# Editing an antibody Fv against a Methanothrix PepSY domain-containing protein

Target, from a PepSY domain-containing protein of Methanothrix: MDAKGAAMAAKKYFQDTKSIIKFIFETISVKRDGDNWEVICLVQDLFEDAGKEFKVIVDSEGAILDVERLSQIPC

Starting antibody Fv: VH: QVQLVQSGAEVKKPGASVKVSCKASGYTDYYELMHWVRQAPGQGLEWMGYISIIDDAAKYNEKFKGKATMTSDTSASTAYMELSSLRSDDTAVYYCARLPQKSHDGAYWGQGTTVTVSS VL: DIVMTQSPSTLSASVGDRVTITCKASQSISSYLAWYQQKPGKAPKLLISDASKLQSGVPSRFSGSGSGTEFTLTISSLQPDDFATYFCQQYYSLLTTFGQGTKLEIK

Predicted starting complex, target first:
Amino acid sequence: MDAKGAAMAAKKYFQDTKSIIKFIFETISVKRDGDNWEVICLVQDLFEDAGKEFKVIVDSEGAILDVERLSQIPC
Amino acid sequence: QVQLVQSGAEVKKPGASVKVSCKASGYTDYYELMHWVRQAPGQGLEWMGYISIIDDAAKYNEKFKGKATMTSDTSASTAYMELSSLRSDDTAVYYCARLPQKSHDGAYWGQGTTVTVSS
Amino acid sequence: DIVMTQSPSTLSASVGDRVTITCKASQSISSYLAWYQQKPGKAPKLLISDASKLQSGVPSRFSGSGSGTEFTLTISSLQPDDFATYFCQQYYSLLTTFGQGTKLEIK
Repeated sequence: MDAKGAAMAAKKYFQDTKSIIKFIFETISVKRDGDNWEVICLVQDLFEDAGKEFKVIVDSEGAILDVERLSQIPC
Repeated sequence: QVQLVQSGAEVKKPGASVKVSCKASGYTDYYELMHWVRQAPGQGLEWMGYISIIDDAAKYNEKFKGKATMTSDTSASTAYMELSSLRSDDTAVYYCARLPQKSHDGAYWGQGTTVTVSS
Repeated sequence: DIVMTQSPSTLSASVGDRVTITCKASQSISSYLAWYQQKPGKAPKLLISDASKLQSGVPSRFSGSGSGTEFTLTISSLQPDDFATYFCQQYYSLLTTFGQGTKLEIK
């Protein structure tokens, strides 16, 4: 699996888990993480004013190992 | 390790266009956003937008929509920025950069490309 | 847009002085703030990320502090090499913005 394949796997995860089939997906970064891939992405539901940033860990077979929302510090 | 090498200086007349390139070297298994930043003579840094080289998709500072067009060639690890309908106030140094983000705090800047627009 | 406002615009100081430069954000940016040094004709150099994390190879006389909306860059003992313009940058948003800059002049 290459970096583009890892980004597509992360996008598919959000496609499969959302009740709304339309959303904006943007790949922020992809890097090798040992035998896995770290994908940082922005996911925005079509009717929302802002997106949410996520870290997704993808294995060499395209399976999703972890999904973490990158939190902002509460005010 | 990561180096960003930009195309050379350009001198253009008003109304012309220019395309600046930025090649990333040193890595093949790492992709992140490429930002474009301009600096007019004697002035500060002004963010223009970014492109995802892997998605070939850009996001622009509203000020530069219609002026700048950002594209990429993923296979060459190269980002491009085209400026159209050049005016004298487009004279500036244009930088490509990998800037800090929430998951990664490093920065790498290209050497800058001077674009001079004069009649 | 998140507006970053630096003060002062110009700062004159002597070698050995302690100086501070302030950057204010128009909304909370948590700690997602970077400081850069730029010398004439050169690209900016990252000094500090995450408000206070000193970058490798940056002299320890540089330090950063703050969170939320107010941030400072401090040079504890000014050296001749520190003559430059300094910028802050928020990266809380992917739509990143820079402060207008502070020119540090050494007597």

The site centred on a target strand running from Phe25 to Arg32, beside a helix bearing Ala3 and Lys4. Heavy-chain Asp29, Tyr31 and Leu33 in CDR-H1 formed backbone hydrogen bonds with target Arg32, Val30 and Ile28, respectively. CDR-H2 met the helix and target Glu26 and Thr27, while CDR-H3 and CDR-L3 lay over the sheet.

Numbering is sequential along each chain and follows no antibody scheme. All structures and effects described here came from computational prediction, and none was measured.

## Heavy-chain E32Q and K102H

The first design altered heavy-chain Glu32, which rested against target Ser29, and Lys102, which grazed target Glu53 and Gln72. The E32Q/K102H variant's predicted affinity increased greatly, and it became the running best, with both edits carried forward.

His102 hydrogen-bonded to target Ser71 and lay against Ile73, whereas Gln32 only brushed target Ile28 and Ser29. Elsewhere, heavy-chain Gln101 met target Ile28, heavy-chain Ser103 hydrogen-bonded to target Glu53, and light-chain Tyr92 reached target Pro74. Histidine's ring, able both to pack and to hydrogen-bond, may have anchored CDR-H3, although neither edit was tested alone.

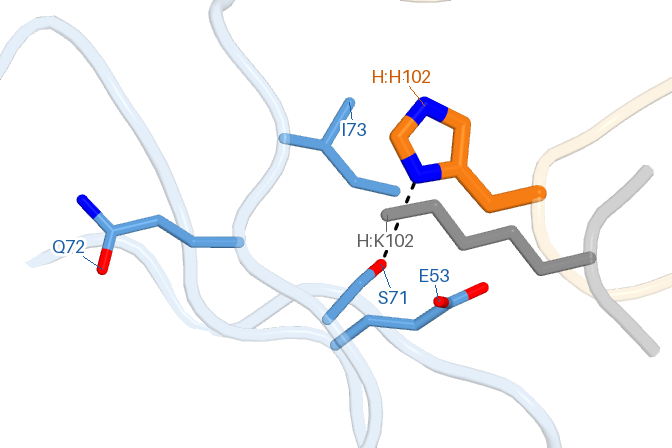
Heavy-chain K102H, with the old side chain gray, the new one orange, and target Glu53, Ser71, Gln72 and Ile73 blue. These views use one predicted model apiece and draw its polar contacts as dashes; the text follows the consensus of the predictions, so the two can differ.

## Heavy-chain Y31L and H102T

Heavy-chain Tyr31 touched target Ala3 and paired with the backbone of Val30, while heavy-chain His102 held target Ser71 and Ile73. The binder bearing Y31L and H102T was predicted to underperform the running best by a wide margin.

It could not be placed reliably on the target. Both edits removed an aromatic ring, so lost packing was a plausible cause.

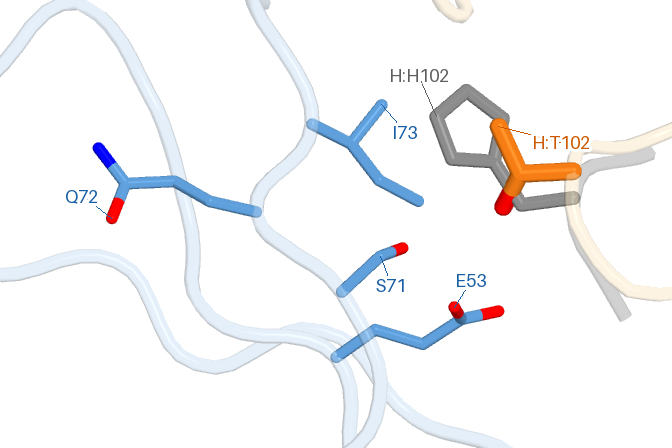
Heavy-chain H102T, overlaid on the earlier design's pose, with target Glu53, Ser71 and Ile73.

## Light-chain L94I

Light-chain Leu94 in CDR-L3 nestled against target Leu42 and Ile73 and shared a backbone hydrogen bond with Pro74. With L94I, the binder was predicted to bind about as tightly, and the running best kept leucine.

Ile94 preserved the backbone bond and the contact with target Leu42, trading Ile73 for Cys75. One hydrophobic contact apparently compensated for the other.

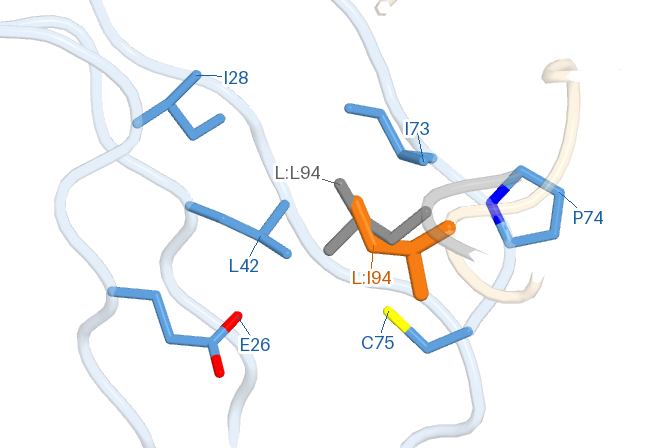
Light-chain L94I among target Leu42, Ile73, Pro74 and Cys75.

## Heavy-chain Y30E and K59Y

Heavy-chain Tyr30 lay along target Lys31, and heavy-chain Lys59, initially salt-bridged to target Glu26, now only skimmed it. With the running best as the baseline, Y30E plus K59Y sharply lowered predicted affinity.

No dependable complex emerged. Putting an acid near the target lysine evidently did not offset the costs, which may have included losing aromatic packing and a positive charge near Glu26.

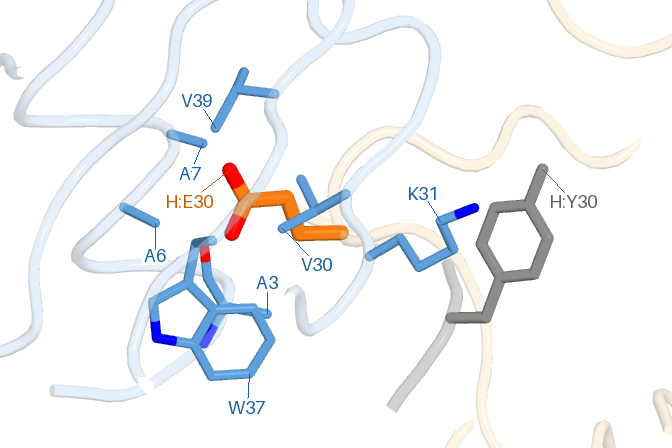
Heavy-chain Y30E, superimposed on the earlier design's pose, with target Ala3, Val30, Lys31 and Trp37.

## Heavy-chain Y30D and S103Y

This design replaced heavy-chain Tyr30, the neighbour of target Lys31, and heavy-chain Ser103, the hydrogen-bond partner of target Glu53. Introduced together, Y30D and S103Y compromised the computed affinity.

Asp30 still touched target Lys31, and Tyr103 leaned on target Leu70 instead of bonding to Glu53. Heavy-chain His102 and His104 gained hydrogen bonds to target Glu53 and Ser29, respectively. However, heavy-chain Tyr50 lost its packing with target Glu26, and light-chain Leu94 lost target Leu42 and the Pro74 bond. The bulkier residue at 103 may have shifted the Fv at the expense of other loops.

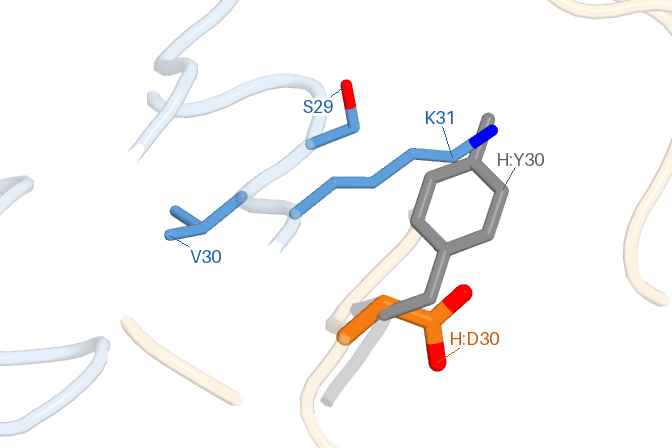
Heavy-chain Y30D beside target Ser29, Val30 and Lys31.

## Heavy-chain I54V and A58T

In CDR-H2, Ile54 contacted target Ala3, Lys4 and Thr27, while Ala58 had no lasting contact. The I54V/A58T variant looked, in prediction, like a worse binder than the running best.

Val54 kept target Lys4 and Thr27 but lost Ala3, and Thr58 found no steady partner. Valine, one carbon smaller, probably filled the space beside the helix less well, though A58T may also have contributed.

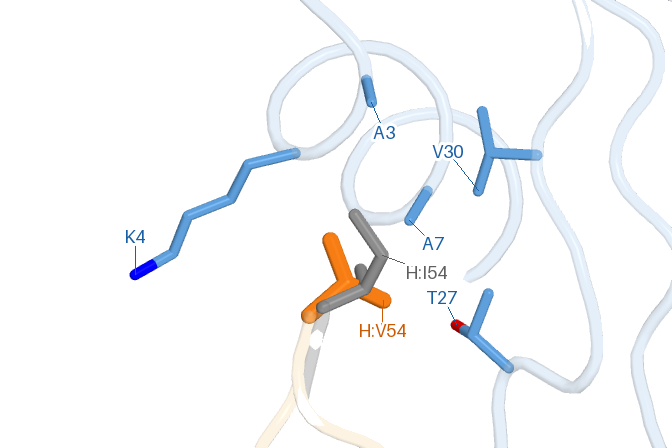
Heavy-chain I54V near target Ala3, Lys4 and Thr27.

## Heavy-chain K59E

This edit reversed the charge of heavy-chain Lys59, which was in marginal contact with target Glu26. The K59E variant's predicted affinity decreased steeply.

Its position on the target was uncertain, but repulsion between the two glutamates was a reasonable explanation. Charges act beyond touching distance, and the earlier design containing K59Y had also given up this positive charge.

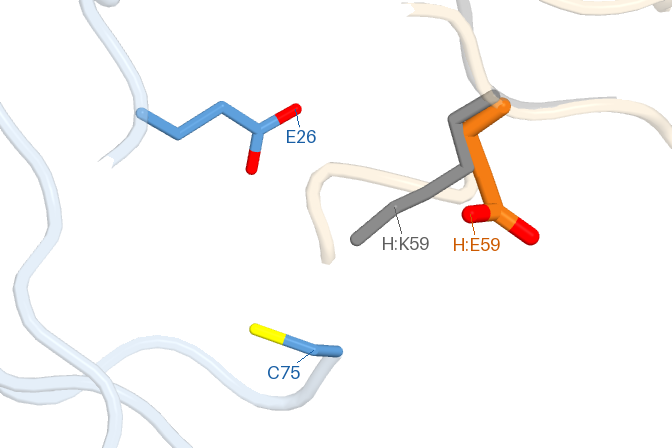
Heavy-chain K59E, laid over the earlier design's pose, with target Glu26 and Cys75.

## Heavy-chain H102P and S103T

In CDR-H3, His102 and Ser103 hydrogen-bonded to target Ser71 and Glu53, respectively. The binder bearing H102P and S103T fell far short of the running best in predicted binding.

The modelling settled on no trustworthy arrangement. Proline cannot supply histidine's side-chain hydrogen bond, and threonine adds a branch beside its hydroxyl, so either could have disturbed the loop's fit.

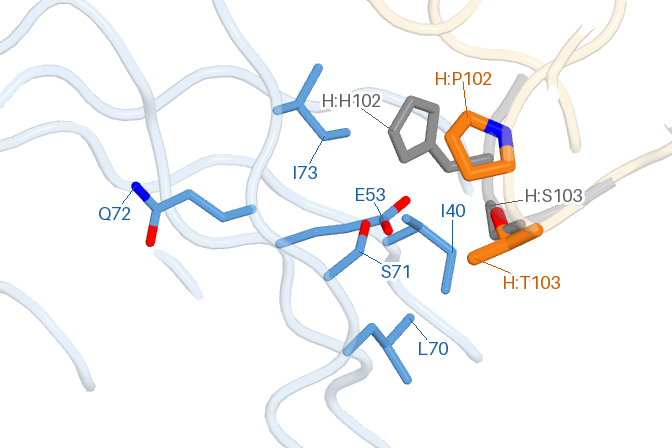
Heavy-chain H102P and S103T, overlaid on the earlier design's pose, with target Ile40, Glu53, Ser71 and Ile73.

## Heavy-chain H102L

Here the only residue changed was heavy-chain His102, the partner of target Ser71 and Ile73. With H102L, the binder was expected to bind much less tightly.

No new contacts could be assigned with confidence. Leucine offers similar bulk but no polar side-chain atoms, suggesting that hydrophobic packing could not replace the flat, hydrogen-bonding ring.

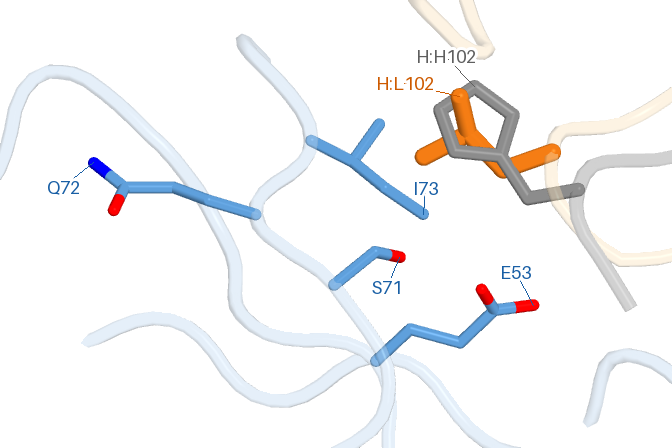
Heavy-chain H102L with target Glu53, Ser71, Gln72 and Ile73.

## Heavy-chain D29W and D55N

Heavy-chain Asp29 lay against target Arg32 and paired with its backbone, while heavy-chain Asp55 hydrogen-bonded to both the backbone and side chain of target Thr27. Relative to the running best, D29W with D55N greatly lowered modelled affinity.

The binding geometry was unresolved. Tryptophan put bulk where an acid had complemented arginine, and asparagine swapped an acceptor oxygen for a donor group. Either change might have been responsible.

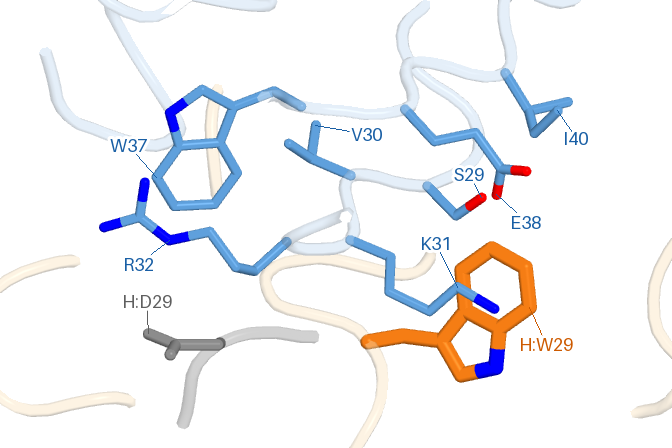
Heavy-chain D29W, superimposed on the earlier design's pose, with target Lys31, Arg32 and Trp37.

## Heavy-chain D29T and light-chain Y92V

Heavy-chain Asp29 adjoined target Arg32, and light-chain Tyr92 rested on target Pro74. Introduced into the binder, D29T and Y92V left predicted affinity severely compromised.

There was no reliable complex to inspect. Aromatic rings often pack well on proline, so valine may have been a poor substitute, but this design also removed the acid near Arg32.

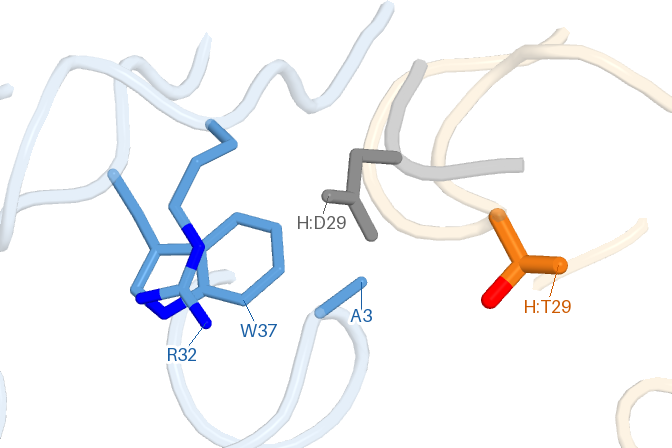
Heavy-chain D29T, laid over the earlier design's pose, with target Ala3, Arg32 and Trp37.

## Heavy-chain H102V

This edit put a small, branched side chain where heavy-chain His102 had met target Ser71 and Ile73. The H102V variant was modelled as a far worse binder than the running best.

Its placement remained doubtful. Like leucine, valine lacks a group that could bond to Ser71, strengthening the inference that histidine's polarity or shape mattered.

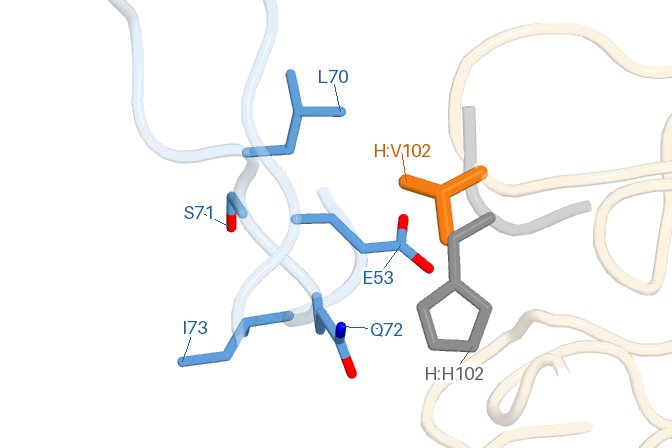
Heavy-chain H102V beside target Glu53, Leu70, Ser71 and Ile73.

## Heavy-chain I54V and D55E

Heavy-chain Ile54 spanned target Ala3, Lys4 and Thr27, and its neighbour Asp55 gripped Thr27 by backbone and side chain. The I54V/D55E variant's computed affinity decreased greatly.

Val54 retained only target Lys4. Glu55 still hydrogen-bonded to target Thr27 but no longer to its backbone, and light-chain Leu94 lost target Leu42. Charge was unchanged, so the fit seemed to depend on side-chain length at one or both positions.

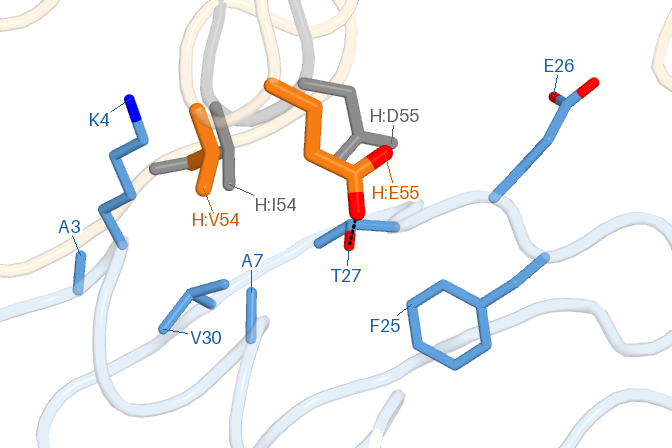
Heavy-chain I54V and D55E with target Ala3, Lys4, Glu26 and Thr27.

## Heavy-chain I54V and D105P

This design shortened heavy-chain Ile54, which touched the target helix and Thr27, and replaced Asp105, a CDR-H3 residue without a steady target partner. The binder bearing I54V and D105P substantially underperformed the running best in prediction.

No convincing pose was found, so contacts could not explain the result. Proline may have distorted CDR-H3, adding to any cost of the valine.

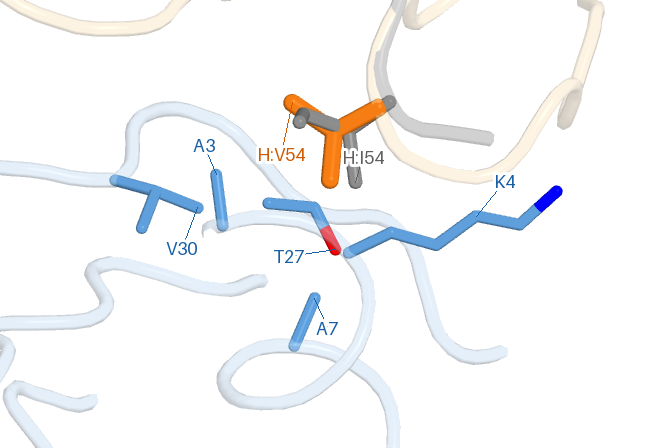
Heavy-chain I54V among target Ala3, Lys4, Ala7, Thr27 and Val30.

## Heavy-chain Q32E and H102P

Heavy-chain Gln32, lightly touching target Ile28 and Ser29, reverted to glutamate, while heavy-chain His102, engaged with target Ser71 and Ile73, became proline. With Q32E and H102P, the binder was predicted to bind less tightly.

Glu32 settled against target Ser29, and Pro102 kept target Ile73 without the Ser71 bond. Heavy-chain Gln101 lost target Ile28, and light-chain Leu94 lost target Leu42 and Ile73. Proline could therefore be accommodated here, but seemed to do only part of histidine's job. Why this pair cost less than H102P with S103T was unclear.

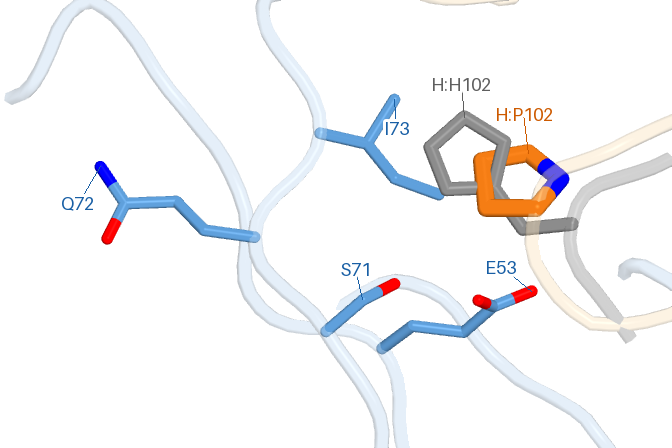
Heavy-chain H102P near target Glu53, Ser71, Gln72 and Ile73.

## Heavy-chain I53P

Heavy-chain Ile53 preceded Ile54 and Asp55 in CDR-H2 and made no persistent target contact. Against the running best, I53P raised predicted affinity, and the edit was kept.

Pro53 itself only grazed target Lys4, but heavy-chain Ile54 gained contact with target Val30, and heavy-chain Asp56 formed a salt bridge with target Lys4. Proline restricts the backbone and probably favored a loop shape that presented these neighbours better.

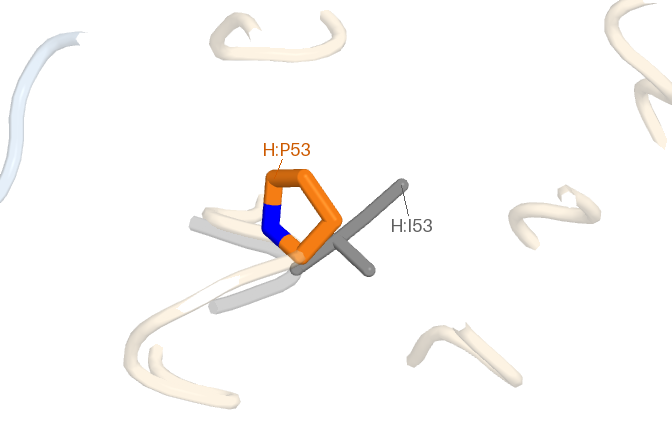
Heavy-chain I53P, with no target residue near enough to be drawn.

## Heavy-chain E32Q, I53P and K102H together

The best design overall carried these three edits. Its interface was confidently modelled, and its predicted binding was far better than that of the starting Fv.

Final sequence: VH: QVQLVQSGAEVKKPGASVKVSCKASGYTDYYQLMHWVRQAPGQGLEWMGYISPIDDAAKYNEKFKGKATMTSDTSASTAYMELSSLRSDDTAVYYCARLPQHSHDGAYWGQGTTVTVSS VL: DIVMTQSPSTLSASVGDRVTITCKASQSISSYLAWYQQKPGKAPKLLISDASKLQSGVPSRFSGSGSGTEFTLTISSLQPDDFATYFCQQYYSLLTTFGQGTKLEIK

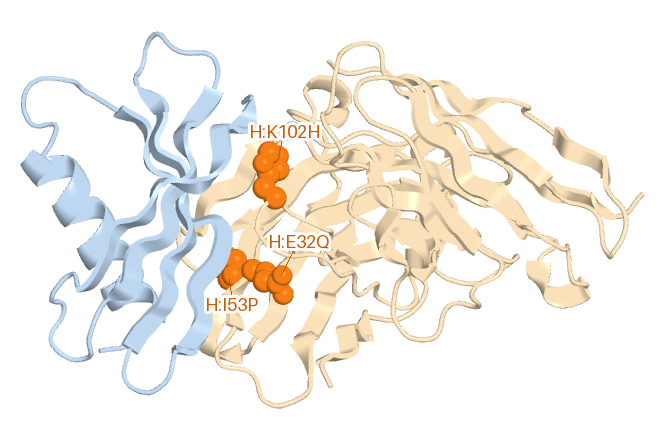
The whole final complex, with the target pale blue, the binder pale orange, and the side chains from heavy-chain E32Q, I53P and K102H as orange spheres.

## What the predictions favored

Along the target's central strand, the predictions favored backbone pairing through heavy-chain positions 29 and 31, with aspartate at 29 facing target Arg32, tyrosines at 30 and 31, and Leu33 on target Ile28. The preferences at 29 to 31 came only from paired edits.

In CDR-H2, they favored proline at 53, isoleucine's full reach at 54, and a short acid at 55 for target Thr27, the latter two again inferred from paired edits. Heavy-chain Asp56 complemented target Lys4, while heavy-chain Tyr50 and a positive charge at 59 served target Glu26.

Near the target's C-terminus, they favored heavy-chain His102, a polar ring for target Ser71 and Ile73, and a small hydroxyl side chain at 103 for target Glu53. Light-chain Tyr92 covered target Pro74, and either leucine or isoleucine suited light-chain position 94.

The clearest things to avoid were aliphatic replacements for heavy-chain His102 and an acid at heavy-chain 59. More tentatively, the predictions disfavored removing interface tyrosines, trimming heavy-chain Ile54, enlarging heavy-chain Ser103, or replacing the aspartates that met target Arg32 and Thr27.